The target was the bacterial molybdopterin synthase sulfur carrier subunit.

Target sequence: MKIKVKLYTTLEKYAKGKVLENNTIILHKDTTLQGLSHYLNIPNDNGIVFLVNDSLKDKEFGLHEGDEVKIFSFIAGG

Starting minibinder: GKIYRFTMDLGGRKFTLSVPLPDDVDLSSMLSAIRTVSKSADNAIKYVKKQNPEEGSKSRLEFRAKAIARVLDKLEELKQ

Folding the sequences together gives this model.
């Protein structure tokens, strides 16, 4: 399964050695966003957001061929 | 490079992004771009709050996340 992944913010460093130059990553079919995050060694953090094809998704979301994933972190204030 | 912190107000909530940038980045252009996207997103979120957030099958968090992604994409363009 081939997907596109962009990492932003302080998460940019987790792409090194795992995401190809064209922002592509090869994953097992049935990989979830949680599985992707684990493969990239991204810390399990409350402020991490996943957008899949411009839609907000939970970590349980199952990825499909050709999906475009954006991952970033933020801190919300009151 | 250094890590820069940018704060955005999106529909009455503040969001801080920590972004690594090269030392030679044009920070003025980046701050201007952030303000422009933030204002547009803030206006859109205020409209959604007024129209009942459930009506468009979209949550306020999704609108905010998409606005933040637009800022991050713009910052990527300005790094070079």
């Amino acid at each position: 399964m081939k997907i596109k992944v962009k990492l932003y913010t302080t998460l940019e460093k987790y792409a090194k050695g795992k995401v190809l130059e064209n922002n592509t990553i090869i994953l097992h079919k049935d990989t979830t966003l949680q599985g992707l995050s684990h493969y990239l060694n991204i810390p399990n953090d409350n402020g991490i957001v996943f957008l899949v094809n411009d839609s907000l998704k939970d970590k349980e979301f199952g990825l499909h061929e050709g999906d475009e994933v954006k991952i970033f972190s933020f801190i919300a204030g009151g | 490079g250094k890590i820069y912190r940018f704060t955005m107000d999106l529909g009455g909530r503040k969001f801080t992004l920590s972004v690594p940038l090269p030392d030679d980045v044009d920070l003025s252009s980046m701050l201007s771009a952030i303000r422009t996207v933030s204002k547009s997103a803030d206006n859109a979120i205020k409209y959604v709050k007024k129209q009942n957030p459930e009506e468009g099958s979209k949550s306020r968090l999704e609108f905010r996340a998409k606005a933040i992604a637009r800022v991050l994409d713009k910052l990527e363009e300005l790094k070079q």

Nothing here was measured at the bench; every structure and every effect on binding was a model's prediction.

## Variant 1: P20H + L72M

We began with two binder swaps. Pro20, on the second strand, rested against target Thr9 and Glu12, while Leu72, on the second helix, met target Tyr8, Thr9 and Phe72.

The pair was predicted to weaken binding greatly. His20 found no lasting partner, Met72 kept only Tyr8, and binder Ser18 lost its backbone hydrogen bond to target Thr10. Either swap could have loosened this patch.

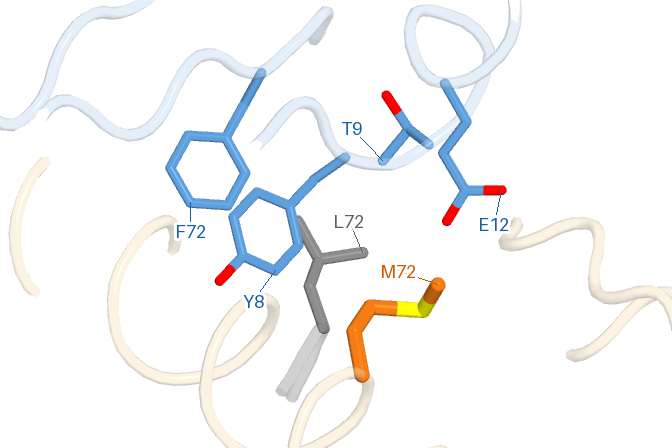
L72M, with the old side chain gray, the new one orange, and target Tyr8, Thr9, Glu12 and Phe72 blue. These views use one predicted model apiece and draw its polar contacts as dashes; the description keeps to bonds found in a majority of the models.

## Variant 2: A65I + E76A

On the binder's second helix, Ala65 grazed target Val49, Leu51, Leu56 and Phe72, and Glu76 sat near the similarly charged target Glu12.

This variant was far inferior by the score and could not be placed reliably. Branched isoleucine may have crowded a tight space, though the swaps were not separated.

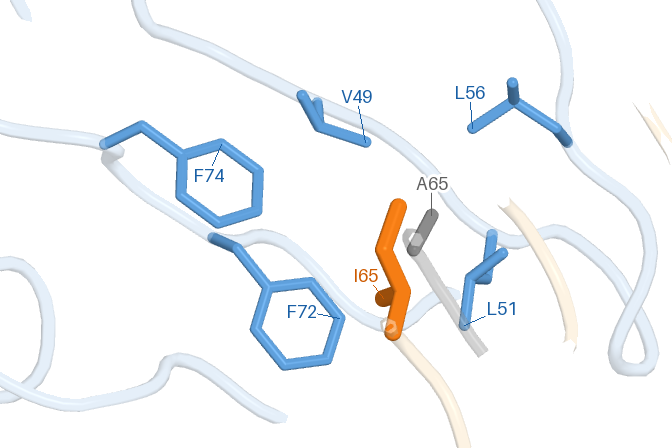
A65I among target Val49, Leu51, Leu56, Phe72 and Phe74.

## Variant 3: S18L + K66R

Binder Ser18, on the second strand, shared a backbone hydrogen bond with target Thr10. Over on the second helix, Lys66 brushed target Leu51 and Asp54.

Together, the swaps were predicted to strengthen binding, and this became the current lead. Leu18 kept the backbone bond and added packing against target Ile75, while Arg66 hydrogen-bonded to the backbone of Asp54. Either addition might have helped.

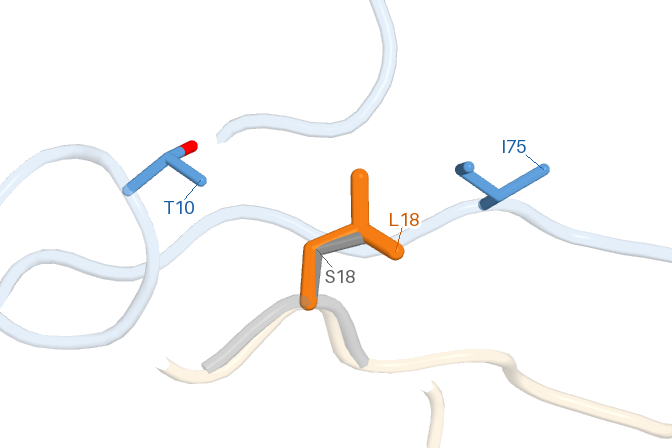
S18L beside target Thr10 and Ile75.

## Variant 4: L61M + L78F

Both swaps lay on the binder's second helix, where Leu61 leaned on target Leu56 and Leu78 had no regular partner.

The result was superior by the score, so both were carried forward. Met61 reached target Phe74 as well as Leu56, and binder Glu76 gained a salt bridge to target Lys6. Flexible methionine plausibly suited this hydrophobic surface, although Phe78, still unengaged, could have contributed indirectly.

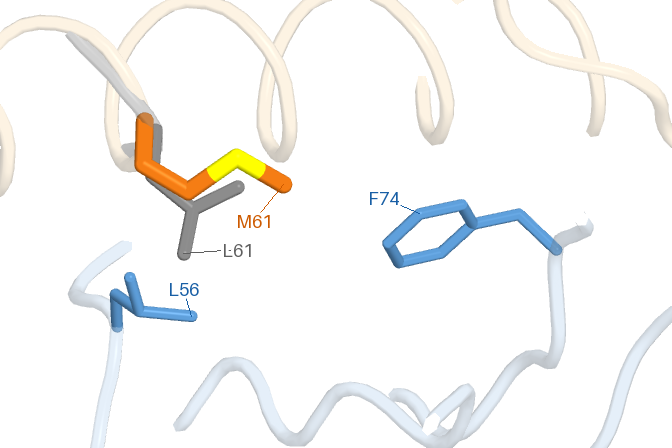
L61M with target Leu56 and Phe74.

## Variant 5: S28P + K58F

Ser28, on the binder's first helix, made no sustained target contact. Lys58, on the second, just skimmed target Leu56.

These swaps were predicted to weaken binding sharply. Neither new residue engaged the target, and the binder shifted, breaking the backbone bond between its Lys14 and target Gly77. Proline can disrupt a helix, but this pair could not show which swap mattered.

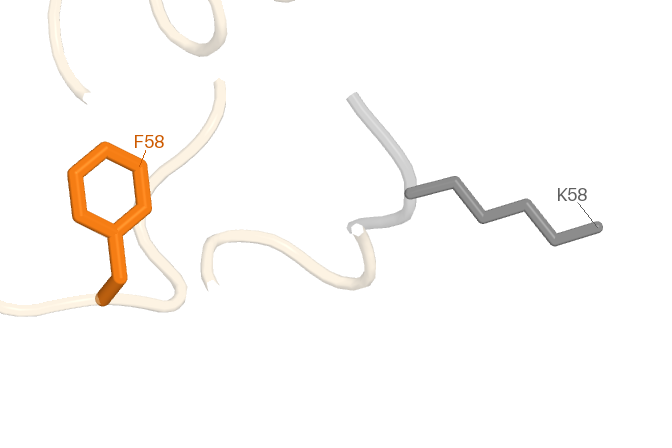
K58F, with the old binder laid onto the new pose and no target residue near enough to draw.

## Variant 6: K14R

Binder Lys14, on the second strand, held target Gly77 backbone to backbone.

By the score, the variant was about level with the current lead, which stayed. Arg14 made the same bond, as we might expect of an interaction that needed no side chain.

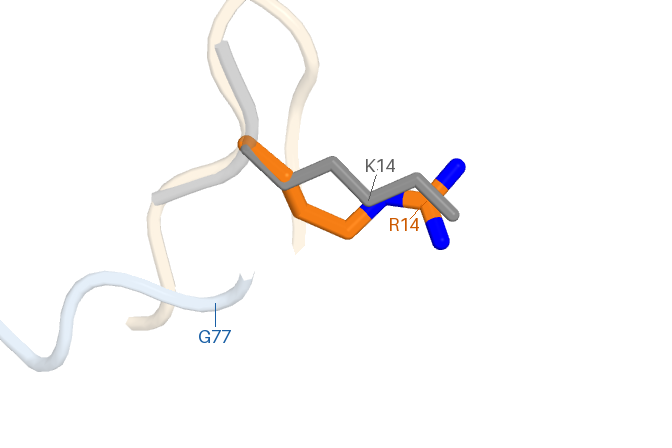
K14R next to target Gly77.

## Variant 7: I68M

Back on the second helix, binder Ile68 lay against target Phe72.

Methionine was predicted to strengthen binding and joined the current lead. It touched both target Phe72 and Phe74, probably because its longer, unbranched chain could fit along both rings. Binder Lys14 and Phe15 also picked up contacts with target Gly78 and Ala76, respectively.

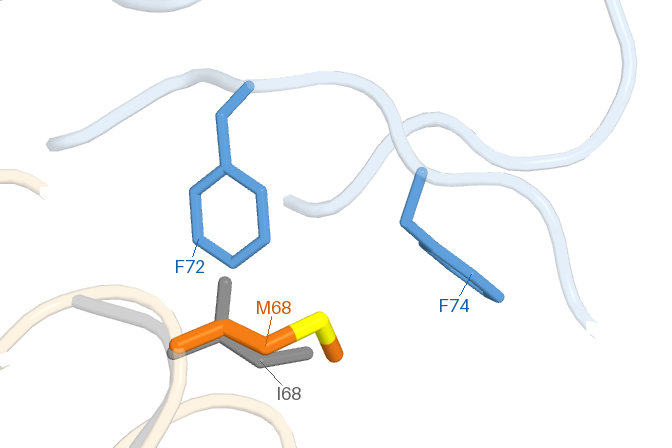
I68M beside target Phe72 and Phe74.

## Variant 8: K14E + K58F

Binder Lys14 now touched target Gly78 besides bonding to Gly77, while binder Lys58 still grazed target Leu56.

The combination came out far inferior by the score. The binder moved, neither new residue held the target, and binder Thr16 lost its backbone bond to target Ile75. Either the charge reversal or the new ring might have been responsible, judging from this pair alone.

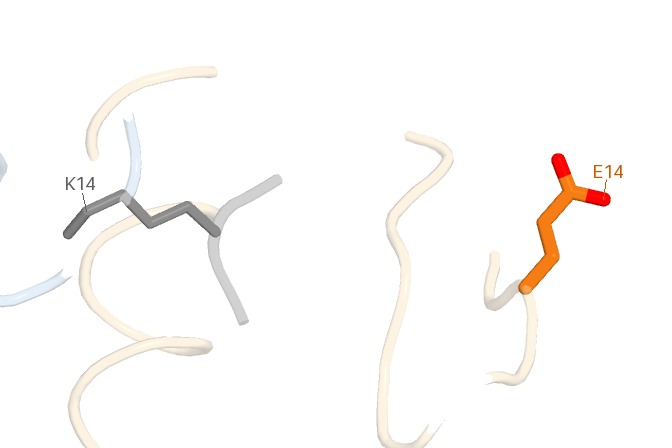
K14E, with the old binder superimposed on the new pose and no target residue within drawing range.

## Variant 9: K58F

Here binder Lys58, with its light touch on target Leu56, was swapped alone.

That was enough to weaken predicted binding greatly. The pose shifted again: binder Lys14 let go of the target's tail, and binder Arg35 met target Gly78 instead. The lysine's slight contact did not explain so large an effect.

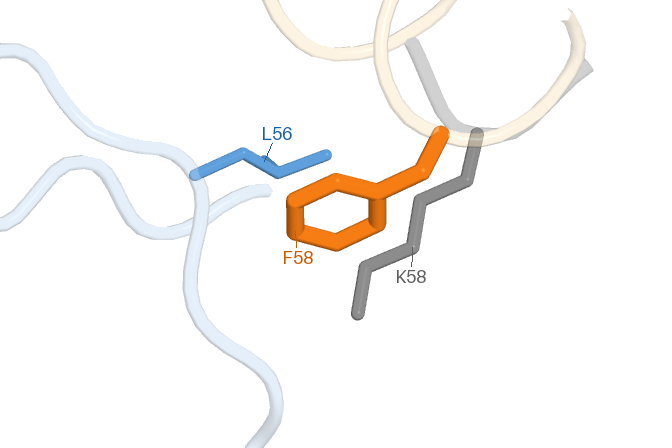
K58F near target Leu56.

## Variant 10: K14E

Next came the other half of that pair, at binder Lys14 beside target Gly77 and Gly78.

Predicted binding hardly changed, and the current lead stood. Glu14 lost the Gly78 packing but kept the backbone bond. Charge here seemed to matter little, pointing to K58F as the trouble in variant 8.

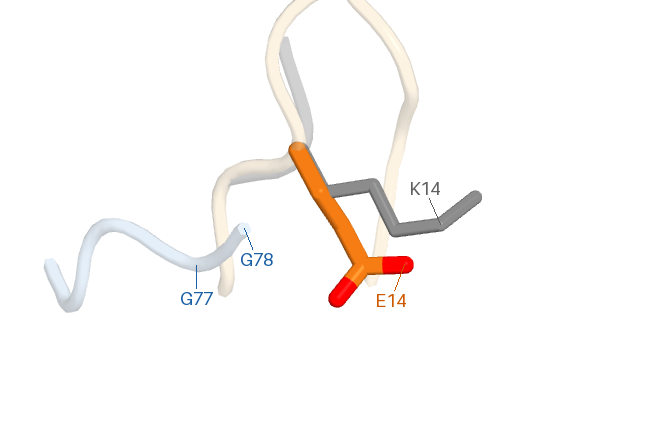
K14E alongside target Gly77 and Gly78.

## Variant 11: M68I + A69M

On the binder's second helix, Met68 spanned target Phe72 and Phe74, and Ala69 only brushed target Leu51, Lys70 and Phe72.

This variant was inferior by the score. Met69 settled against all three of alanine's neighbors plus target Tyr8, but Ile68 no longer reached Phe74. Undoing the gain of variant 7 was the likely cost.

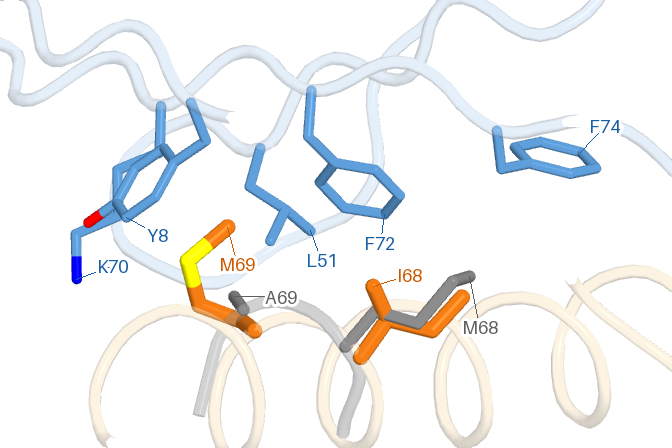
M68I + A69M among target Tyr8, Leu51, Lys70, Phe72 and Phe74.

## Variant 12: M8L + K14E

Met8, on the binder's first strand, had no consistent target partner. Binder Lys14 contacted target Gly77 and Gly78.

The score was essentially unchanged, and neither swap was kept. Leu8 stayed out of contact and Glu14 preserved the backbone bond, which probably explained the tolerance.

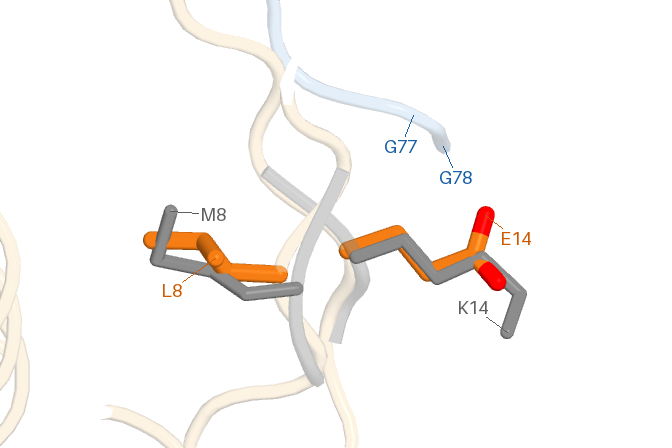
M8L + K14E, with target Gly77 and Gly78.

## Variant 13: K2R + A69M

Binder Lys2, also on the first strand, lacked a lasting contact, while Ala69 lay at the fringe of target Leu51, Lys70 and Phe72.

Binding was predicted to stay about the same, leaving the current lead in place. Met69 again engaged those residues and target Tyr8, but binder Ala65 and Asp73 lost their packing on Leu51 and Tyr8, respectively. The larger side chain apparently traded old contacts for new ones.

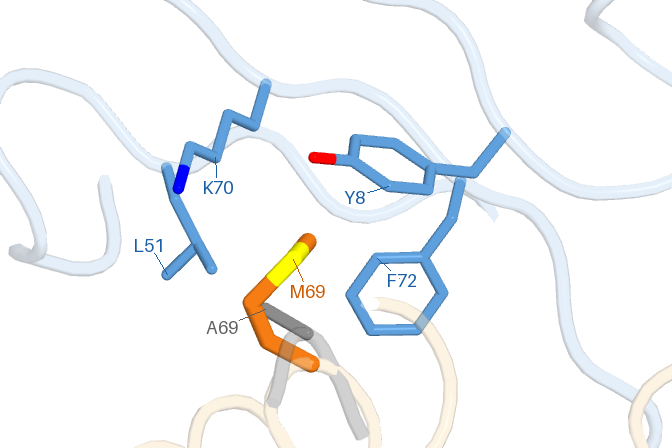
A69M with target Tyr8, Leu51, Lys70 and Phe72.

## Variant 14: K58F + A69M

Both original binder residues touched the target lightly, Lys58 at Leu56, and Ala69 at Leu51, Lys70 and Phe72.

The pair was predicted to weaken binding severely, and no dependable pose emerged. K58F, already damaging alone, was the likelier cause.

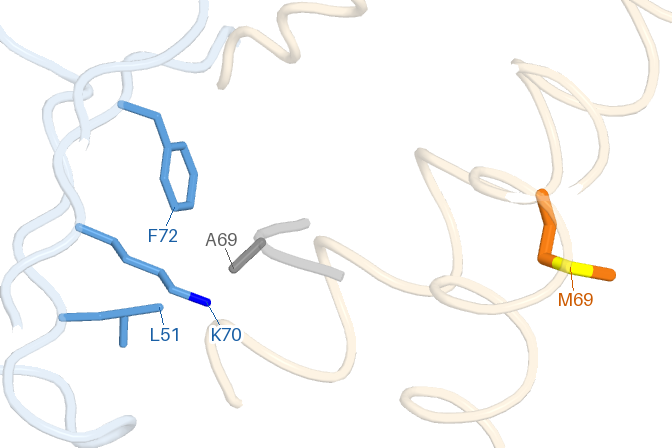
A69M, with the variant laid onto the earlier pose beside target Leu51, Lys70 and Phe72.

## Variant 15: L72F

Binder Leu72 nestled against target Tyr8, Thr9 and Phe72.

Phenylalanine there was far inferior by the score. It kept Tyr8 and Thr9 but lost target Phe72, and the backbone bond between binder Leu18 and target Thr10 disappeared. That bond had also gone in variant 1, suggesting that leucine's shape helped seat the neighboring strand.

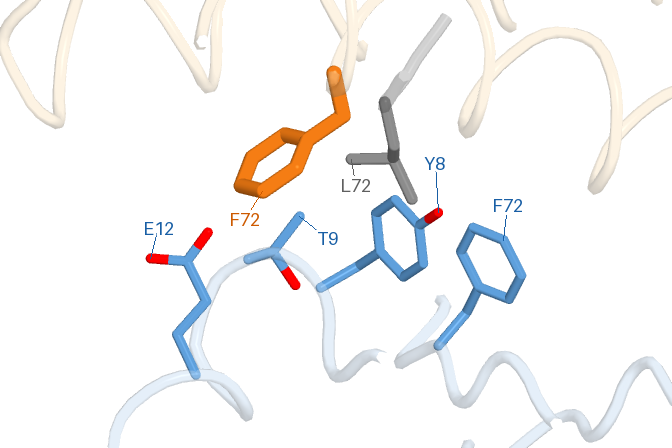
L72F among target Tyr8, Thr9, Glu12 and Phe72.

## Variant 16: L17E + P20Y

Along the binder's second strand, Leu17 pressed on target Thr9, Phe72 and Phe74, and Pro20 on target Thr9 and Glu12.

Predicted binding weakened greatly, and the binder's placement became uncertain. Burying a carboxylate against hydrophobic rings would be costly, though the bulky tyrosine might also have interfered.

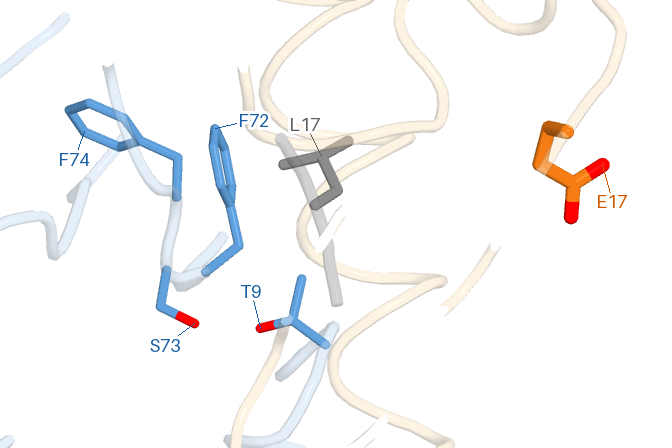
L17E, with the variant overlaid on the earlier pose near target Thr9, Phe72, Ser73 and Phe74.

## Variant 17: L17F + A65K

Binder Leu17 sat against target Thr9, Phe72 and Phe74, and binder Ala65 against target Leu51.

By the score, this variant was far inferior, with no trustworthy arrangement of the complex. Both swaps added bulk, and lysine brought charge to a hydrophobic patch, so either could have spoiled the fit.

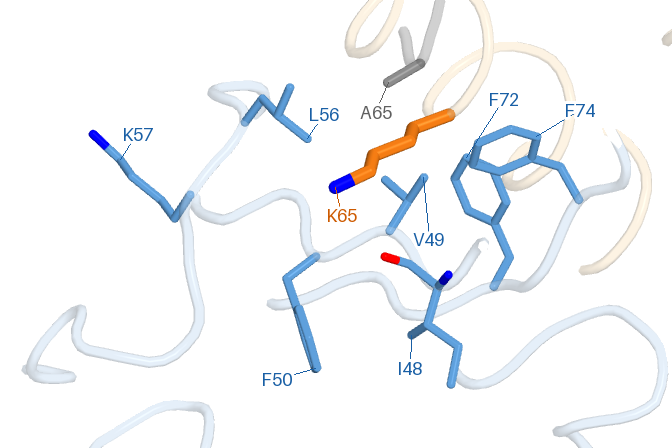
A65K, with the variant set onto the earlier pose among target residues including Val49, Leu56, Phe72 and Phe74.

## What the predictions favored

The best design was variant 7, carrying S18L + L61M + K66R + I68M + L78F. It was far superior to the start by the score.

Final sequence: GKIYRFTMDLGGRKFTLLVPLPDDVDLSSMLSAIRTVSKSADNAIKYVKKQNPEEGSKSRMEFRARAMARVLDKLEEFKQ

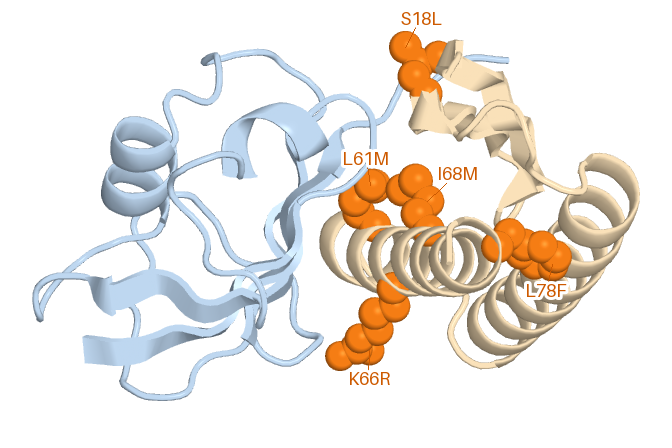
The final complex, with the target pale blue, the binder pale orange, and side chains that differ from the start as orange spheres.

So what did this target want? The predictions favored a binder strand whose positions 14, 16 and 18 made backbone bonds to target Gly77, Ile75 and Thr10. Position 14 accepted either charge. Beside those bonds, binder Phe15, Leu17, Met61 and Met68 covered the hydrophobic patch around target Phe72 and Phe74, with the clearest evidence for flexible methionine at 68. Binder Leu72 fitted against target Tyr8, Thr9 and Phe72.

Around this core, the favored design offered polar partners: binder Glu62 and Arg66 bonded to the target backbone, and binder Asp73, Glu76 and Lys79 formed salt bridges with target Lys70, Lys6 and Glu12, respectively.

The predictions argued against phenylalanine at binder positions 58 and 72, and methionine at 69 brought no evident gain. Less certainly, because those swaps came in pairs, they favored keeping Leu17, Pro20 and a small residue at 65, and avoiding extra bulk or charge at those sites.